How does a binder grip a surface where oily and charged side chains lie side by side? This largely helical site on PaREP6, a protein from the TACK group, mixes leucines with lysines, arginines and acidic residues. A nanobody must cover the hydrocarbon while leaving each charge either a partner or access to water.

The target sequence, possibly a single domain: MSDILRELEEREKEVVEMRRQNADWNYINRLPPRVKAAVILFIEKGDLRLSQKLSGLDLEDFIETLRKARVWIT

The starting nanobody: EVQLVESGGRLVRTGGSLRLSCAASGSISSVDYMGWFRQAPGKEREVVALIKLASGSTWHADFVKGRFTISRDNAKNTVYLQMNSLKPEDTAVYYCAALTLDDDFDYWGQGTQVTVSS

Backbone model:
Amino acid sequence: MSDILRELEEREKEVVEMRRQNADWNYINRLPPRVKAAVILFIEKGDLRLSQKLSGLDLEDFIETLRKARVWIT
Amino acid sequence: EVQLVESGGRLVRTGGSLRLSCAASGSISSVDYMGWFRQAPGKEREVVALIKLASGSTWHADFVKGRFTISRDNAKNTVYLQMNSLKPEDTAVYYCAALTLDDDFDYWGQGTQVTVSS
Repeated sequence: MSDILRELEEREKEVVEMRRQNADWNYINRLPPRVKAAVILFIEKGDLRLSQKLSGLDLEDFIETLRKARVWIT
Repeated sequence: EVQLVESGGRLVRTGGSLRLSCAASGSISSVDYMGWFRQAPGKEREVVALIKLASGSTWHADFVKGRFTISRDNAKNTVYLQMNSLKPEDTAVYYCAALTLDDDFDYWGQGTQVTVSS
């Protein structure tokens, strides 16, 4: 049981690192502070609804921001 | 309805430590996250740290990583922010928040002032 949990944690870390490496940090660093924090939260946690809520953007605009930042939702 | 009461903010010296507490009461079953935000004069409120109530999973903003730690006392519905290696730029009013994802209602405490002197 603990081996399975450890493997899931390792996979989650890999997904987070992939999002971080693929992201366009020049674009992210130029975002308004609130939106930038929300994008970074999404990169690290993958919680779309939480990140969108914290960004202050509606869902469509937040998803477009992620796309422009080269942050993949799927 | 959720009520949040922060405590622990005060004046401390650079390099010092401080622990903030946030006691939650009311109908917290609908709350997905609790966390800490801060607002310095003339700046926008910014997220500091979050904890997911269902799992205990935590997240910290980059500007506090390694210095601040969010934690929770499951028995008392209390969330803490341990603040170490404090800097003058950490001076702000710190707010506890309870965030709901389903209905766009967020709950906020009154704020507690943290002042870090040189």

All structures and effects on binding here are computed rather than measured, and reflect how a structure prediction model judges the interface. Residues are numbered sequentially along each chain, not by an antibody scheme.

At the start, the binder's CDR1 loop meets target Asp47 and Leu50, CDR2 covers target Leu41, Glu44, Lys45 and Leu50, and CDR3 reaches target Arg49, Leu50 and Lys53. Each variant is made from, and compared with, the best design so far, called the parent sequence.

## Variant 1

Problem: What does L101Y do in CDR3?

Solution: It is expected to hurt. Binder Leu101 rests against target Arg49 and Leu50, with a backbone hydrogen bond to Arg49. The tyrosine variant cannot be placed reliably, perhaps because a broad ring fits poorly here.

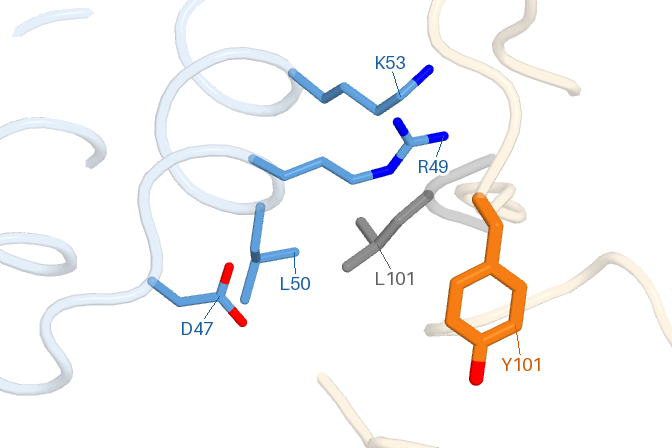
L101Y is shown with the old side chain gray, the new one orange, and target Asp47, Arg49, Leu50 and Lys53 blue. Throughout, dashed lines are the polar contacts of just the one model drawn; the text counts only contacts that most of the models share.

## Variant 2

Problem: How does D106T, also in CDR3, fare?

Solution: The change is predicted to be damaging. Binder Asp106 forms a salt bridge with target Lys53. Neutral threonine may give that up without compensation, although its own contacts are uncertain.

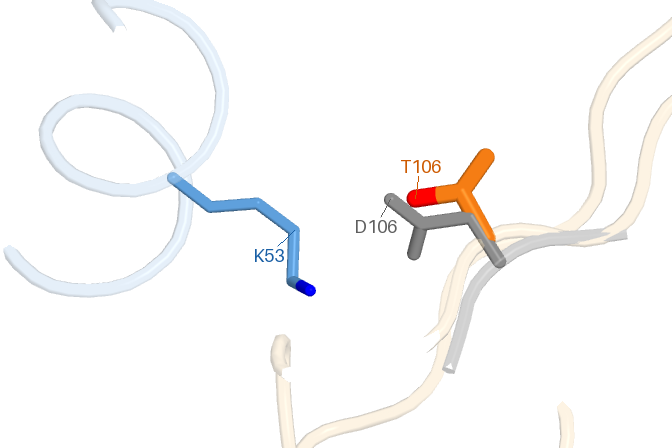
D106T is laid onto the parent's pose beside target Lys53.

## Variant 3

Problem: What about a longer polar side chain, D106Q?

Solution: This is also expected to hurt. Glutamine can form hydrogen bonds but has no charge to pair with target Lys53, and no dependable binding arrangement emerges.

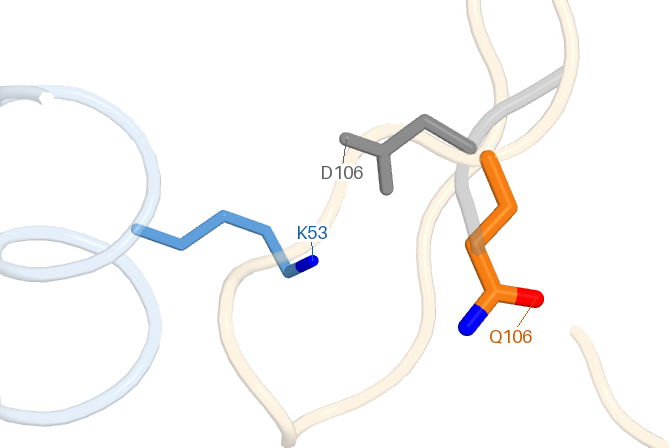
D106Q is overlaid on the parent's pose with target Lys53.

## Variant 4

Problem: What follows from Y33I in CDR1 with T58W in CDR2?

Solution: Together they are predicted to be damaging. Binder Tyr33 hydrogen-bonds to target Asp47 and leans on target Leu50, while binder Thr58 has a backbone hydrogen bond to target Lys45. Isoleucine lacks the hydroxyl and tryptophan adds bulk, but the structure is uncertain and neither change can be singled out.

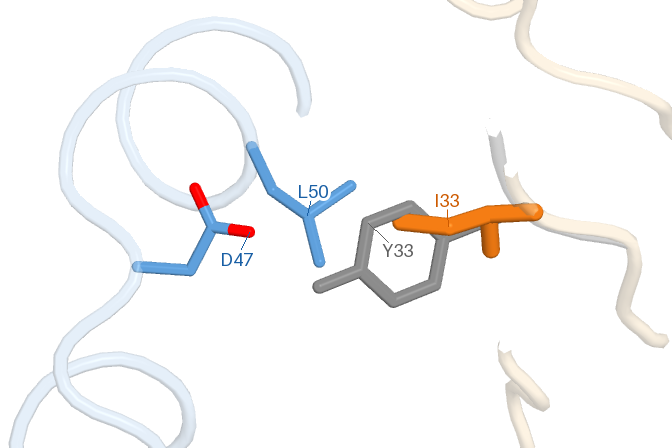
Y33I is laid onto the parent's pose near target Asp47 and Leu50.

## Variant 5

Problem: How does T58Q with D106E compare?

Solution: The pair is expected to hurt. Glutamate keeps the charge that pairs with target Lys53, and glutamine could in principle keep the backbone bond to target Lys45. With no trustworthy structure, the contacts leave this result unexplained.

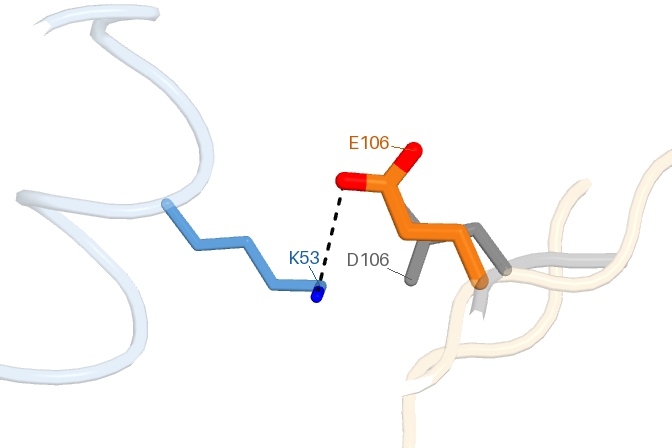
D106E is shown with target Lys53.

## Variant 6

Problem: What happens when T100P puts proline into CDR3?

Solution: It is predicted to be advantageous, and T100P enters the parent sequence. The backbone hydrogen bond to target Lys53 persists, so no new contact at this position explains the gain. Proline restricts backbone rotation and may hold the loop in a suitable shape.

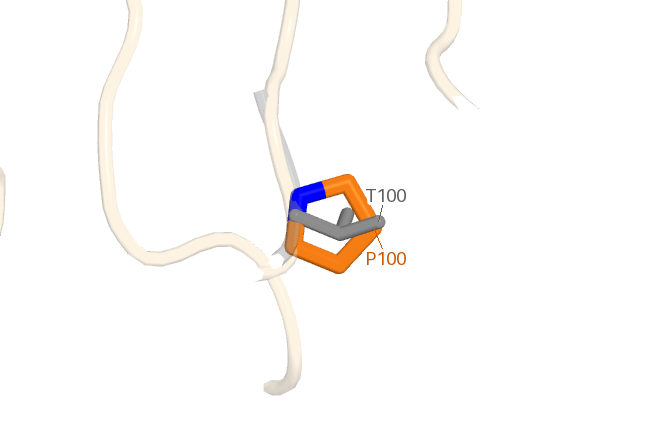
The binder's T100P change is shown close up.

## Variant 7

Problem: What is the effect of Y33K?

Solution: It is expected to hurt badly. Lysine might seem a natural partner for target Asp47, yet the model finds no convincing placement. Tyrosine's ring may matter because it covers target Leu50 while positioning a hydrogen bond to Asp47.

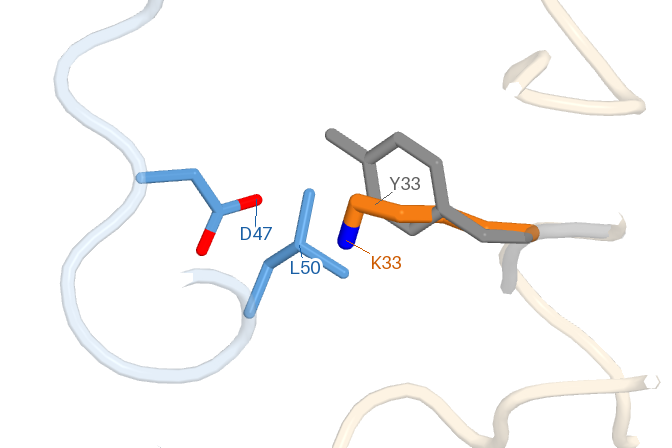
Y33K is overlaid on the parent's pose with target Asp47 and Leu50.

## Variant 8

Problem: How do P100Q and L101Y behave together?

Solution: They are predicted to be severely damaging. The parent's Pro100 and Leu101 engage target Arg49, Leu50 and Lys53, whereas the variant's contacts are unresolved. It removes the favored proline and repeats an unfavorable tyrosine, so both changes may contribute.

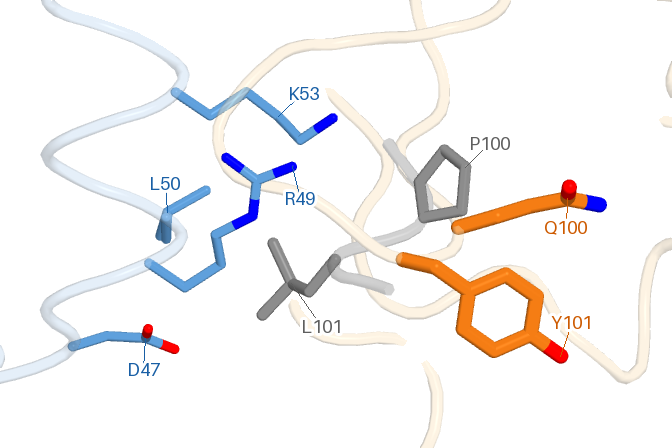
P100Q and L101Y are laid onto the parent's pose near target Asp47, Arg49, Leu50 and Lys53.

## Variant 9

Problem: What does removing a CDR3 charge through D103Q do?

Solution: It is predicted to be tolerated, with no clear gain, so the parent sequence keeps Asp103. The backbone hydrogen bond to target Lys53 survives, and another forms to target Arg49. Bonding through the backbone may make the side chain's identity less important.

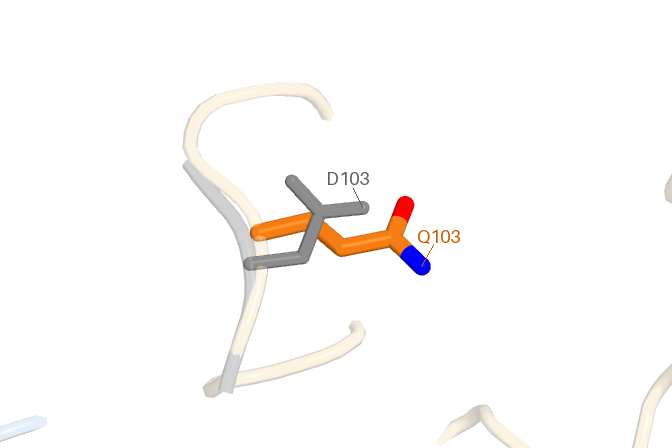
The binder's D103Q change is shown close up.

## Variant 10

Problem: How does V31I in CDR1 fare?

Solution: The expected effect is neutral, and the change is not kept. Neither valine nor isoleucine touches the target consistently, so the extra carbon probably has little to act on.

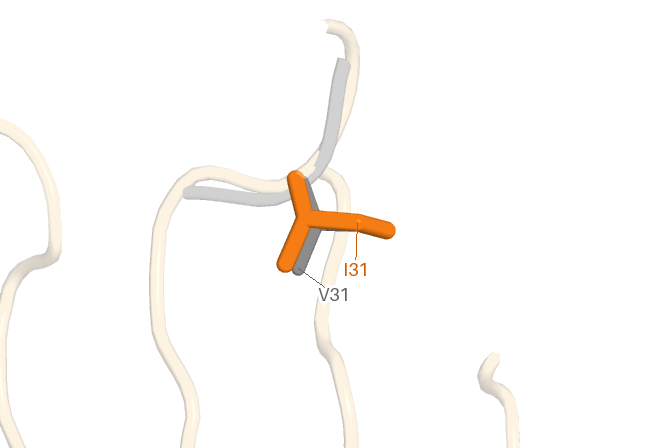
The view centers on V31I in the binder.

## Variant 11

Problem: What results from Y33K together with W59F in CDR2?

Solution: The combination is expected to hurt greatly, and its geometry is unclear. Binder Trp59 lies across target Leu41, Glu44 and Lys45 and hydrogen-bonds to Glu44. Phenylalanine is smaller and has no ring NH, but Y33K alone already carries a large predicted penalty, leaving the share of W59F unknown.

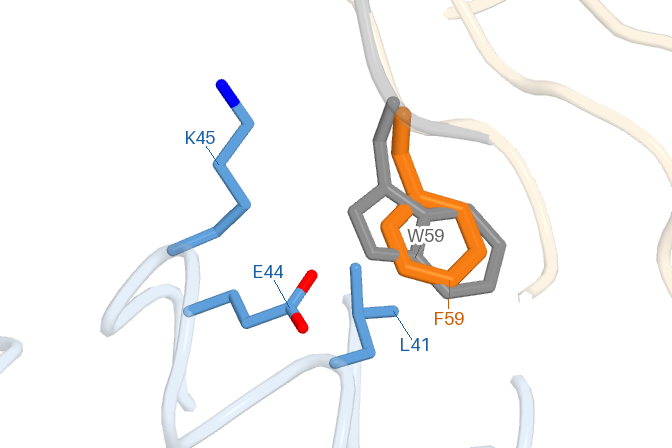
W59F is overlaid on the parent's pose with target Leu41, Glu44 and Lys45.

## Variant 12

Problem: What does D104Q do in CDR3?

Solution: It is predicted to be damaging. In this parent, Asp104 forms a salt bridge with target Arg49, whereas glutamine only grazes target Lys53. The lost charge pair is the likely cost.

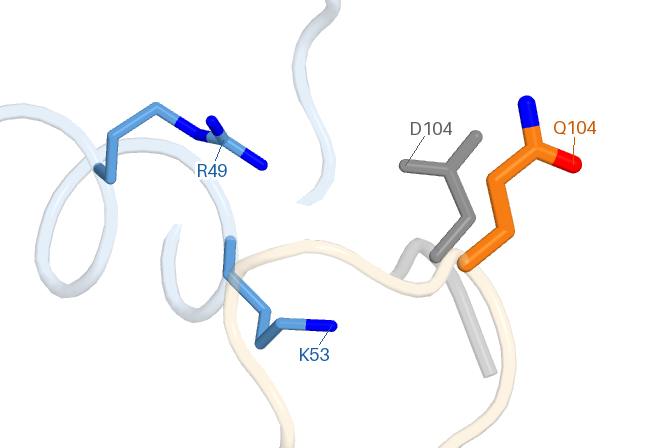
D104Q is shown with target Arg49 and Lys53.

## Variant 13

Problem: How does W59V compare with the parent sequence?

Solution: It is predicted to be highly damaging. No reliable complex emerges, plausibly because valine is too short to span target Leu41, Glu44 and Lys45, and its side chain cannot hydrogen-bond.

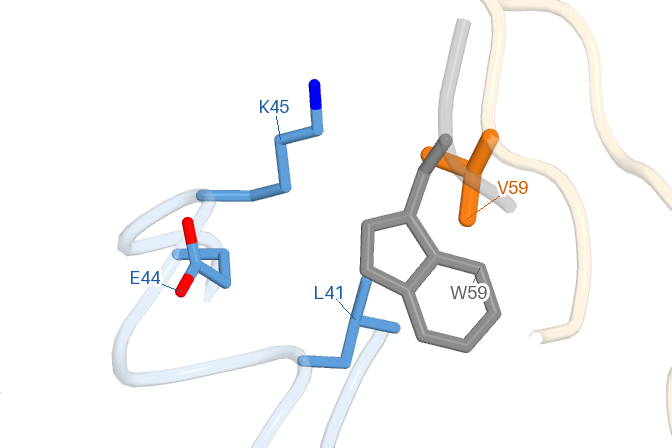
W59V appears beside target Leu41, Glu44 and Lys45.

## Variant 14

Problem: What happens with L101K?

Solution: The change is expected to hurt. The parent's Leu101 nestles against target Arg49, Leu50 and Lys53, while lysine merely brushes Arg49 and loses the backbone bond. Its positive charge probably sits poorly among basic neighbors. Binder Asp32 also ends up near the like-charged target Asp47.

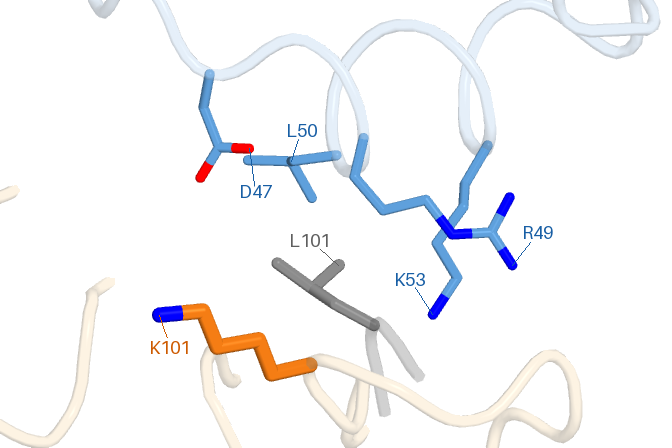
L101K is shown with target Asp47, Arg49, Leu50 and Lys53.

## Variant 15

Problem: What is the effect of P100W?

Solution: It is predicted to be damaging. The structure becomes too uncertain to confirm the backbone bond to target Lys53. Tryptophan removes proline's restraint and adds bulk, either of which could disturb the loop.

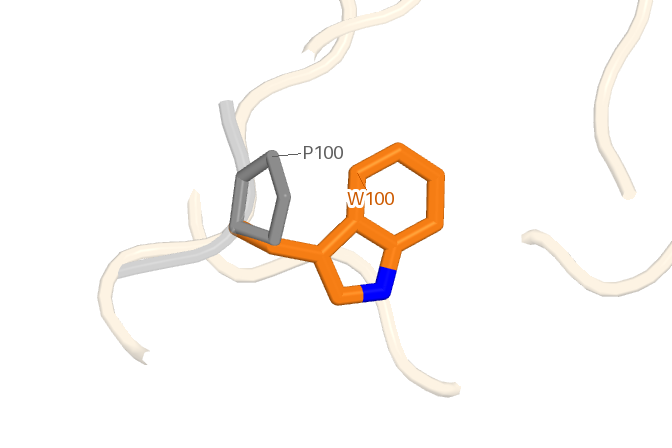
The binder's P100W change is shown close up.

## Variant 16

Problem: How does swapping isomers, L101I, turn out?

Solution: It is expected to hurt severely. Isoleucine is similarly hydrophobic but branches nearer the backbone, and it finds no settled position against target Arg49, Leu50 and Lys53. Taken with tyrosine and lysine, this suggests that leucine's particular shape matters.

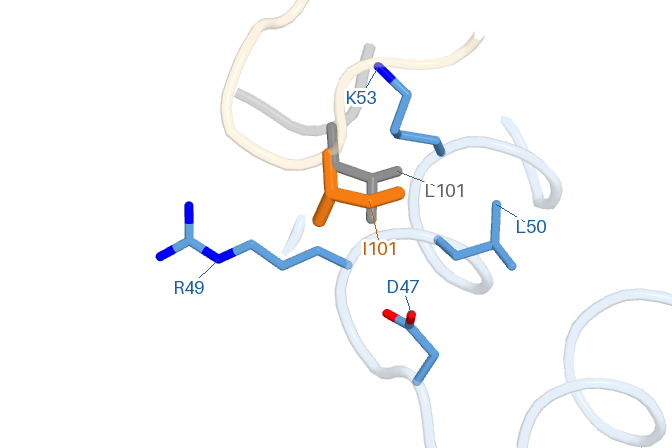
L101I appears with target Asp47, Arg49, Leu50 and Lys53.

## Variant 17

Problem: What does S57E do in CDR2?

Solution: It is expected to help, and S57E joins T100P in the parent sequence. Serine's hydrogen bond to target Lys45 gives way to a salt bridge, and the longer glutamate also lies along that lysine. These gains apparently outweigh its closeness to the negative target Glu12.

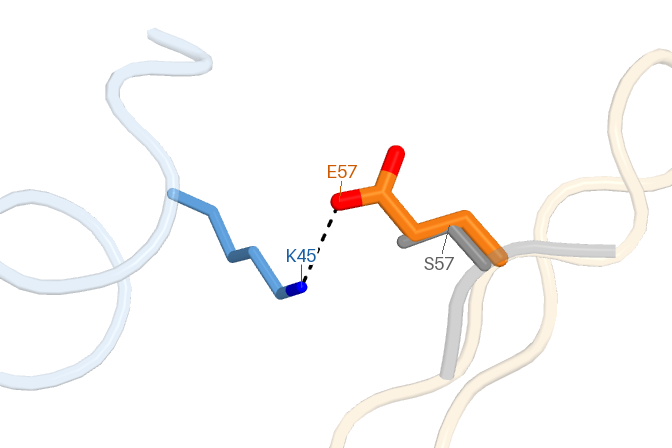
S57E is shown with target Lys45.

## Variant 18

Problem: How does L50E in the binder's CDR2 fare?

Solution: It is predicted to be strongly damaging. Binder Leu50 sits against target Leu41 and Leu50. The variant has no credible binding mode, probably because burying a charge among leucines strips away its water without supplying a partner.

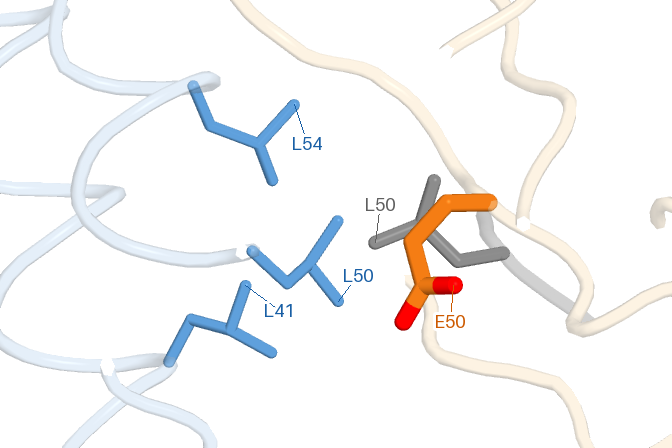
The binder's L50E change is shown with target Leu41, Leu50 and Leu54.

## Variant 19

Problem: What follows from F105Y with D106Y in CDR3?

Solution: The pair is predicted to be advantageous, and both changes are kept. Where binder Phe105 only skims target Lys53, Tyr105 makes a backbone hydrogen bond to it. Binder Tyr106 loses the salt bridge but still rests on Lys53 and hydrogen-bonds to its backbone.

Meanwhile, binder Asp103 takes up a salt bridge with that lysine, which may explain why losing Asp106 is affordable here. Binder Val47 gains contact with target Leu54, while binder Leu50 loses touch with target Leu41. Neither tyrosine is tested alone, so the credit belongs to the pair.

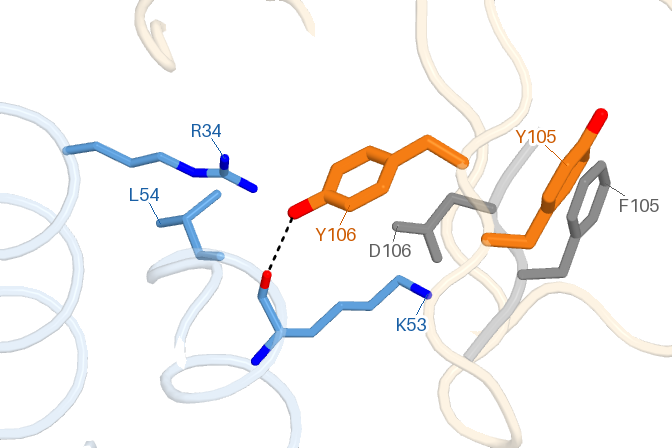
F105Y and D106Y are shown with target Arg34, Lys53 and Leu54.

## What the predictions favor

The best design carries S57E, T100P, F105Y and D106Y: EVQLVESGGRLVRTGGSLRLSCAASGSISSVDYMGWFRQAPGKEREVVALIKLASGETWHADFVKGRFTISRDNAKNTVYLQMNSLKPEDTAVYYCAALPLDDDYYYWGQGTQVTVSS

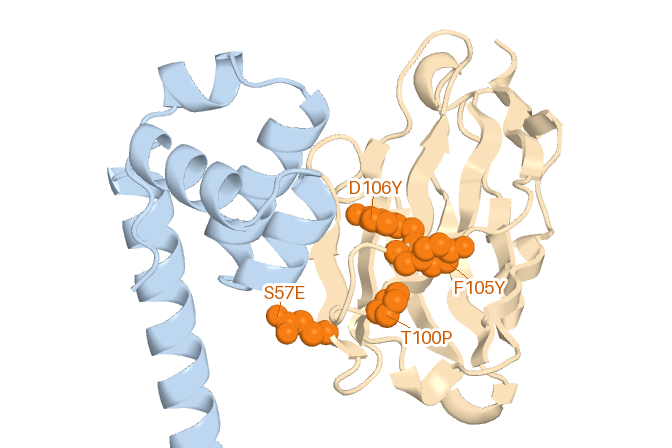
The final complex shows the target in pale blue and the binder in pale orange, with side chains that differ from the start as orange spheres.

This design is predicted to be far better than the start, although confidence in its interface is only moderate.

The predictions favor a hydrophobic center, with binder Leu50 and Leu101 against target Leu50, and framework Phe37 and Val47 against target Leu54. Beside it, they favor aromatic residues that also hydrogen-bond: binder Tyr33 at target Asp47, and binder Trp59 at target Glu44, which also pairs with binder Lys65.

The target's lysines are best met by both charge and close packing. Binder Glu57 supplies both for target Lys45. Around target Lys53, the favored CDR3 has proline at 100 and tyrosines at 105 and 106, with Asp103 supplying the charge.

In the binder, the predictions argue against an acid at 50, lysine at 33, a small side chain at 59, tryptophan at 100, and replacing Leu101 even with its isomer. They also discourage removing a salt-bridging CDR3 acid unless other contacts make up for it.